# Fitting a helical minibinder to a diguanylate cyclase

How does a small protein grip a surface where hydrophobic side chains sit among glycines, amides and charges? Burying hydrocarbon is favorable, but stripping water from a polar neighbor has a cost. That is the problem posed by this site on a bacterial diguanylate cyclase.

Target sequence: MKVAFTSRGNSLDSEFDQVFGRAMYFIVYDTETNESETLENMAGVESAHGAGISAAKKIVDAKVEALVTGNCGPNAFNVLSGNGIKIYISNSKTVREALEEFKEGKLQTSNSPTKGGHWR

Starting minibinder, 63 residues: QSILAFFMDFIKSLVEEDPDFSMEDFEDLYELIRKIIPKKEMDTFEKEMAKQKEKLEKKLAQQ

Structure prediction before any mutation:
């Protein structure tokens, strides 16, 4: 199973990023092989337009089954959930910590987007 | 609710209500959704997306 994590850096020991659409990296972990790869989202961080949709497209194209993040805006949520990707919420400090919580089944799924006055 | 109905409701809401929804966002959603729409619904999808694209173009021109 492939799981993506929002990250501020390019490794499992990096700081976990709470905000999906503008995370600089996604760490994709394969729970069957215990290998990881890193996707860059640097263009999404610099975009003035709907970063959530662009980031969600990268996740869909990577063919992951789950996403672990801290916040997911309504646009990203709809793209991800419409493509059958489960979204898990974590407030961990590092990606490795969030991965351990995911493996232990401690993370809650999100059934709705983060509400706010800003659609990003 | 069908996949088509879900995504068309979503796109309509963005075009009508999101001041930051861009043509680039529209094009990204179009590419994503067209890959998962059943062939028998593709004509309907294309027609509805063309309507929403025109609405978005008019909205952006007023900015």
């Amino acid at each position: 199973m492939k799981v993506a994590f929002t990250s501020r850096g390019n490794s499992l020991d990096s700081e976990f990023d709470q905000v999906f659409g503008r995370a600089m990296y996604f760490i994709v972990y394969d729970t069957e092989t215990n290998e990881s790869e890193t996707l860059e989202n640097m263009a999404g961080v610099e975009s003035a337009h709907g970063a959530g949709i662009s980031a969600a497209k990268k996740i869909v194209d990577a063919k992951v089954e789950a996403l672990v993040t801290g916040n997911c805006g309504p646009n990203a949520f709809n793209v991800l959930s419409g493509n059958g990707i489960k979204i898990y919420i974590s407030n961990s400090k590092t990606v490795r910590e969030a991965l351990e919580e995911f493996k232990e089944g401690k993370l809650q799924t999100s059934n709705s987007p983060t509400k706010g006055g800003h659609w990003r | 609710q069908s996949i088509l109905a879900f995504f068309m409701d979503f796109i309509k809401s963005l075009v009508e209500e999101d001041p930051d929804f861009s043509m680039e966002d529209f094009e990204d959603l179009y590419e994503l959704i067209r890959k998962i729409i059943p062939k028998k619904e593709m004509d309907t999808f294309e027609k509805e997306m063309a309507k929403q694209k025109e609405k978005l173009e008019k909205k952006l021109a007023q900015q």

Every structure and every effect on binding described here comes from computation, not from measurement. The starting design, our first running best, has no reliably predicted position on the target.

## L32H

Q: What happens when histidine replaces Leu32 in the binder's second helix?

A: Predicted binding is reduced. An aliphatic side chain becomes a polar ring, but neither design docks convincingly, so contacts cannot explain the result. Leu32 stays.

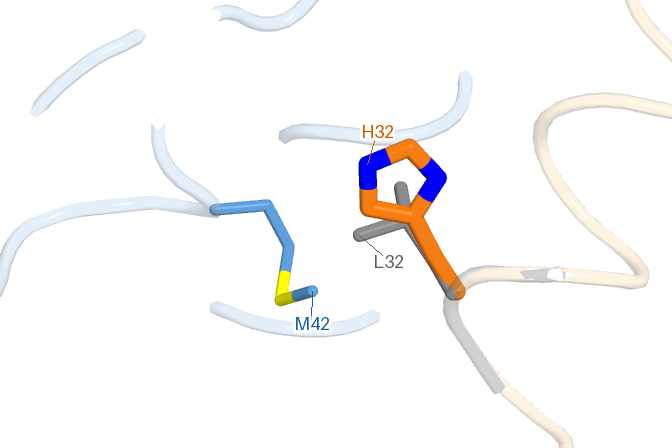
L32H near target Met42, with the old binder laid onto the new pose, the old side chain gray, the new one orange and target residues blue. Each close-up shows one of several predicted models, with close polar atoms joined by dashes; some don't hold up in repeat predictions, and the text doesn't count them.

## F10M

Q: How does methionine fare in place of Phe10, in the binder's first helix?

A: Predicted binding is greatly improved, making this mutant the running best. The binder now adopts a defined pose, with Met10 against target Asn75. A flexible thioether chain may fit here more easily than a rigid ring.

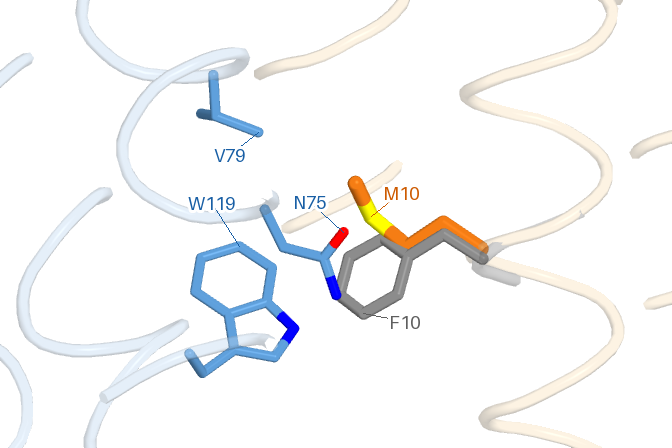
F10M with target Asn75, Val79 and Trp119, the old binder superimposed on the new pose.

## A5G

Q: Does removing the methyl group of binder Ala5, in the first helix, matter?

A: Predicted binding is essentially unchanged. Neither alanine nor glycine keeps steady contact with the target, and Ala5 is retained.

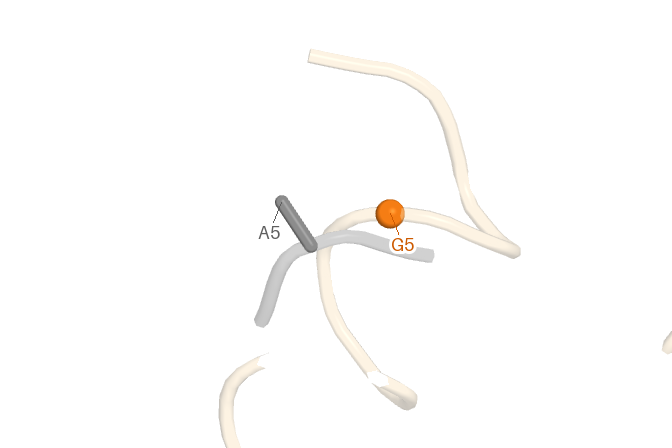
A5G, with no target residue close enough to draw.

## E17D, E24Q, P38S and Q62A

Q: What comes of replacements spread over all three binder helices and a loop?

A: The mutant outperforms the running best in silico, and all four replacements carry forward. None of these positions steadily touches the target, before or after. Elsewhere, binder Phe21 and Asp25 lose contact with target Ile53, and binder Leu29 leaves target Trp119. These losses do not explain the gain, and no single replacement can take credit.

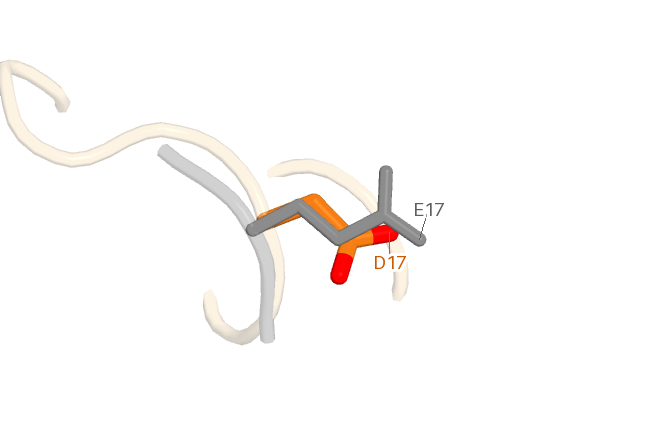
E17D, with no target residue within drawing distance.

## L14E, D18A, F21Y and E31L

Q: What if the binder gains a charge in its first helix, loses others in the following loop and second helix, and adds a hydroxyl to Phe21?

A: This combination is expected to reduce affinity sharply and is dropped. The binder no longer docks reliably. Its Asp18 had hydrogen-bonded to target His49, which alanine's side chain cannot do. Binder Leu14 and Glu31 had only grazed target Asn75 and Lys57, respectively, and Phe21 had no lasting contact. The missing hydrogen bond may contribute, but it is not tested alone.

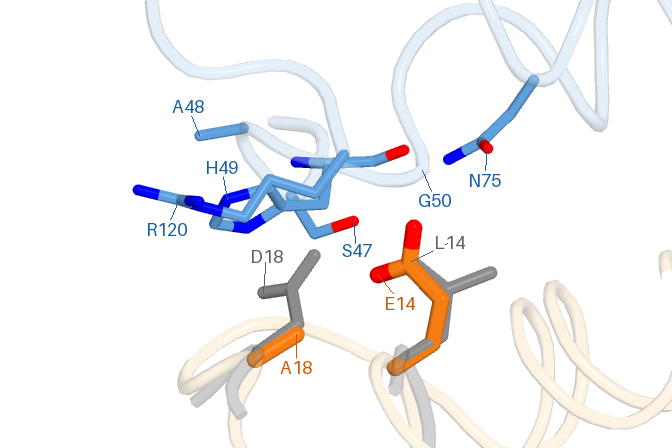
D18A and L14E near target His49 and Asn75, the mutant overlaid on the earlier pose.

## L14I, D20I, F21N and E31L

Q: How does a different set in the same region fare, with binder Asp18 left intact?

A: It underperforms badly in silico, and the pose again becomes uncertain. Binder Asp20 had brushed target Ser47 and Ala48, and the other replaced residues had light contacts at most, so the cause is unclear. Isoleucine might disturb the loop, and E31L, shared with the previous mutant, is another suspect. None is kept.

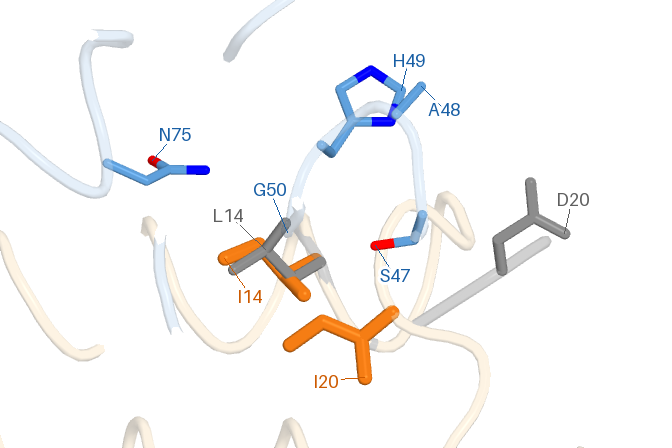
L14I and D20I near target Ser47, Ala48 and Asn75, the mutant overlaid on the earlier pose.

## I36N

Q: What does asparagine do in place of Ile36, in the binder's second helix?

A: Predicted binding is strongly reduced. Ile36 rests on target Gly82, whereas the mutant has no dependable pose. Glycine leaves backbone exposed for a neighbor to cover, and an amide may be costly to bury there. Ile36 remains.

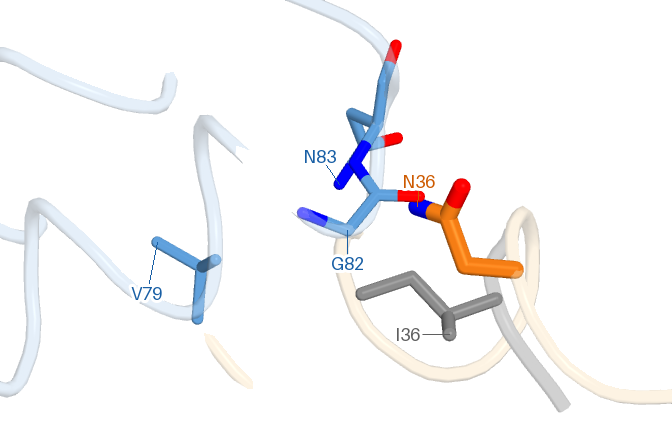
I36N with target Val79, Gly82 and Asn83, the mutant placed on the earlier pose.

## M10F

Q: What if phenylalanine returns to binder position 10?

A: The reversal underperforms by a wide margin in silico, so Met10 stays. The ring reaches target Asn78 and Val79 as well as Asn75, but the pose shifts. Binder Phe7 moves from target Asn78 to Gly82, binder Phe21 and Asp25 regain target Ile53, and binder Leu32 loses target Ala56 and Val79. The ring's extra reach seems to cost better packing elsewhere.

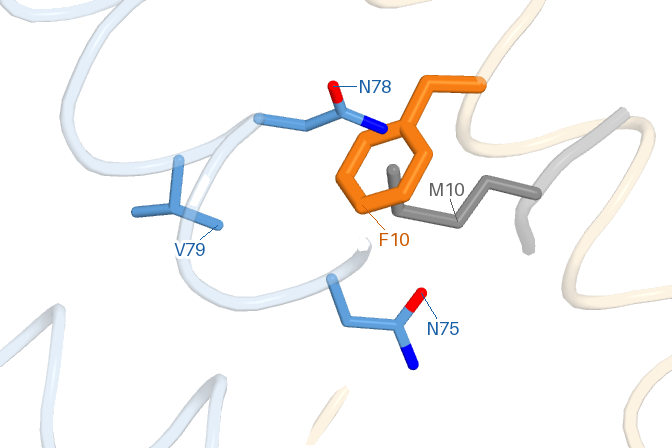
M10F beside target Asn75, Asn78 and Val79.

## M10F, L32I, K35G and I36A

Q: And if that phenylalanine arrives with three replacements in the binder's second helix?

A: Predicted binding is about unchanged, and the running best stands. Phe10 meets the same target residues as in the previous mutant. Binder Ile32 keeps target Lys57 and Val79 but lacks leucine's contacts with Ala56, Val60 and Asn83. Binder Gly35 gives up lysine's faint contacts, and Ala36 merely skims target Asn83.

In the shifted pose, binder Phe6 and Phe7 cover target Gly82, and binder Asp20 reaches target Arg120. The smaller side chains may allow an alternative fit, so the cost of Phe10 appears to depend on its neighbors.

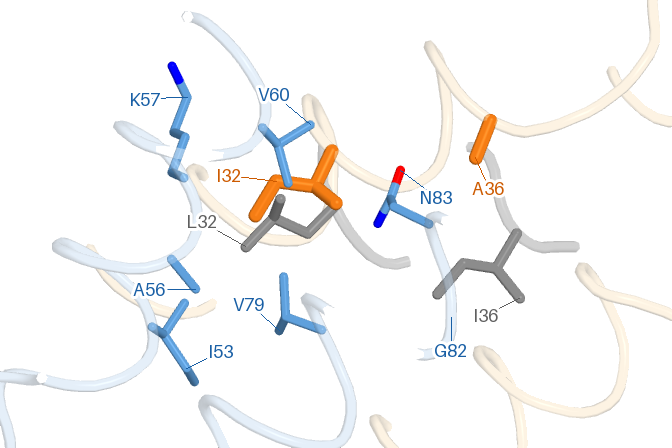
L32I and I36A with target Ala56, Lys57, Val60, Val79, Gly82 and Asn83.

## I11V

Q: What follows from shortening Ile11, in the binder's first helix, by one carbon?

A: This replacement is expected to enhance affinity greatly, and it joins the running best. Neither residue makes a persistent target contact, so the effect is presumably indirect. Valine might change how the binder's helices settle together beside Met10.

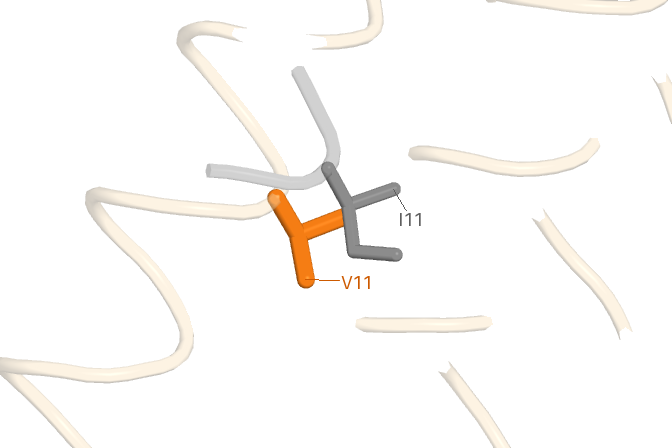
I11V, with no target residue near enough to show.

## F7L

Q: How does leucine compare with Phe7 in the binder's first helix?

A: It underperforms in silico, and Phe7 is kept. The ring lies against target Asn78 and Val79, while leucine holds neither, and binder Met10 also loses target Val79. Hydrophobicity alone seems insufficient without the ring's reach and broad face.

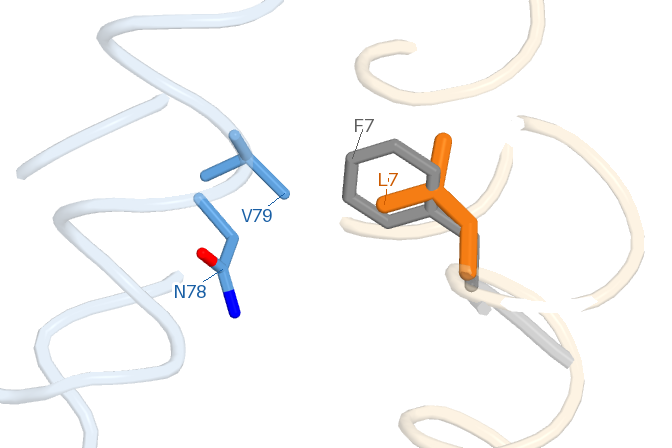
F7L beside target Asn78 and Val79.

## L29M

Q: What happens when methionine replaces Leu29 in the binder's second helix?

A: Predicted binding is greatly reduced, so Leu29 stays. Leucine nestles against target Ile53, and with methionine the docking becomes unreliable. Both are hydrophobic, which suggests that leucine's compact, branched shape matters.

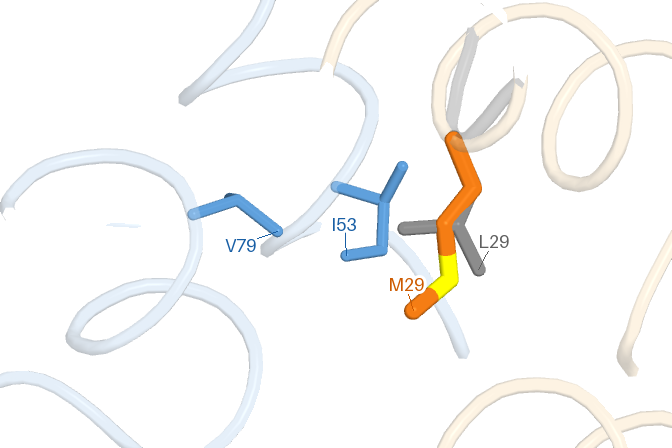
L29M with target Ile53 and Val79, the mutant superimposed on the earlier pose.

## F7H, L14W, D25Y and K35R

Q: What do three new aromatic side chains and an arginine do across the binder's first two helices?

A: Together they are expected to reduce affinity substantially, and none carries forward. Binder Trp14 hydrogen-bonds to target His49 and lies against it, Ile53 and Trp119, where leucine only grazed Asn75. Binder Tyr25 keeps target Gly50 and adds Ser47, which binder Asp18 and Asp20 also engage.

However, binder His7 scarcely reaches target Asn78 and Val79, and Arg35 trades lysine's salt bridge with target Asp61 for contact with Asn83. These losses may outweigh the added contacts.

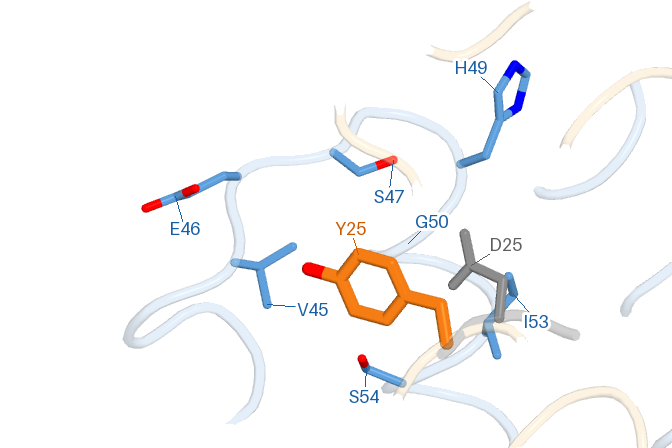
D25Y among target residues including Ser47, Gly50 and Ile53.

## L29E

Q: How does glutamate fare at binder position 29?

A: The mutant underperforms severely in silico and is set aside. Leucine's fit against target Ile53 gives way to an uncertain pose. A carboxylate is probably a poor partner for that hydrocarbon, though the methionine result suggests that charge is not the only issue.

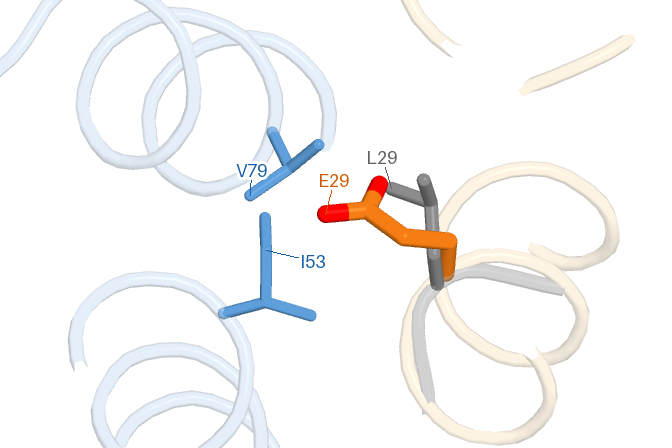
L29E with target Ile53 and Val79, the mutant placed on the earlier pose.

## D28N

Q: Does neutralizing Asp28, in the binder's second helix, make a difference?

A: Predicted binding is roughly unchanged, and Asp28 stays. Both side chains lean on target Lys57, suggesting that this contact does not need a charge. Binder Asp18 gains a hydrogen bond to target His49 without evident benefit.

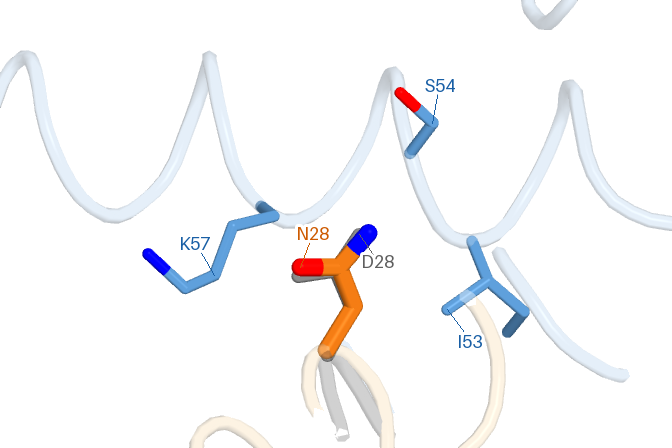
D28N with target Ile53, Ser54 and Lys57.

## D17N, L32I, I33V and S38P

Q: What if two aliphatic swaps in the binder's second helix accompany an amide at 17 and a restored loop proline?

A: Predicted binding is reduced dramatically, and the running best holds. Of these positions, only 32 steadily touches the target. Isoleucine keeps target Lys57 and Val79 but loses Ala56, Val60 and the backbone hydrogen bond to Asn83. That may contribute, but L32I was tolerated in an earlier combination, and the other replacements could alter the binder's fold.

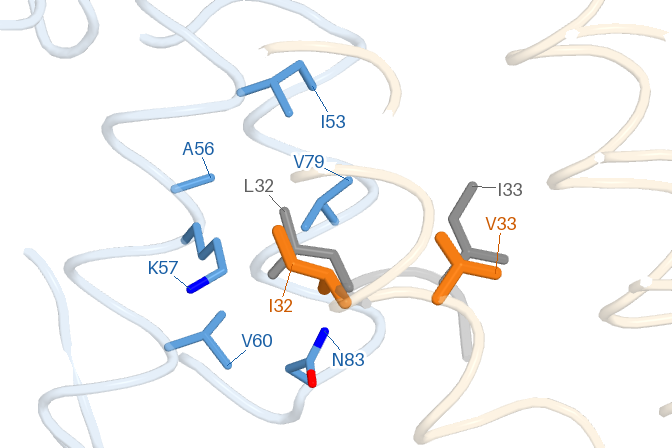
L32I and I33V with target Ala56, Lys57, Val60, Val79 and Asn83.

## The resulting design

The overall best is the I11V mutant, which also carries F10M, E17D, E24Q, P38S and Q62A. It far outperforms the start in silico and has a confidently modelled interface.

Final sequence: QSILAFFMDMVKSLVEDDPDFSMQDFEDLYELIRKIISKKEMDTFEKEMAKQKEKLEKKLAAQ

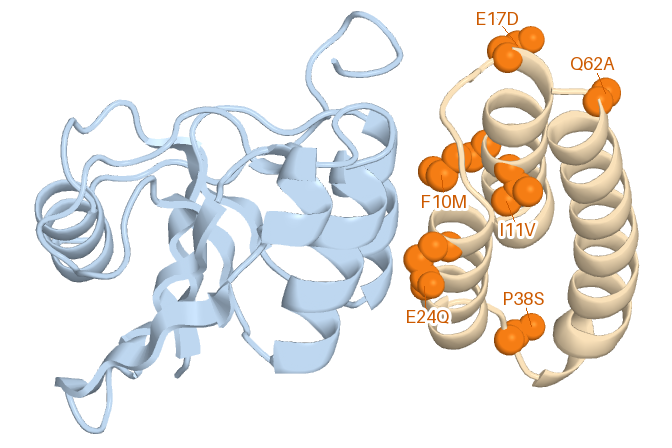
The final complex, with the target pale blue, the binder pale orange and side chains that differ from the start as orange spheres.

## What this target wants

The predictions favor a hydrophobic face built from two binder helices. On the first, aromatic Phe6 and Phe7 cover target Asn78, with Phe7 also reaching Val79, while flexible Met10 spans target Asn75 and Val79. On the second, branched aliphatic residues carry the interface: Leu29 on target Ile53, Leu32 among target Ala56, Lys57, Val60 and Val79, and Ile36 over target Gly82.

Polar contacts complete the modelled fit. Binder Lys35 pairs with target Asp61, binder Asp20 hydrogen-bonds to target His49, and Leu32 has a backbone hydrogen bond to target Asn83. Although it makes no steady target contact, valine is favored over isoleucine at binder position 11.

The predictions argue against polar replacements at binder positions 29, 32 and 36, and against treating hydrophobic residues as interchangeable: leucine at 7, methionine at 29 and, on its own, phenylalanine at 10 all reduce predicted binding. Preserving this fit appears to matter more than adding contacts around it.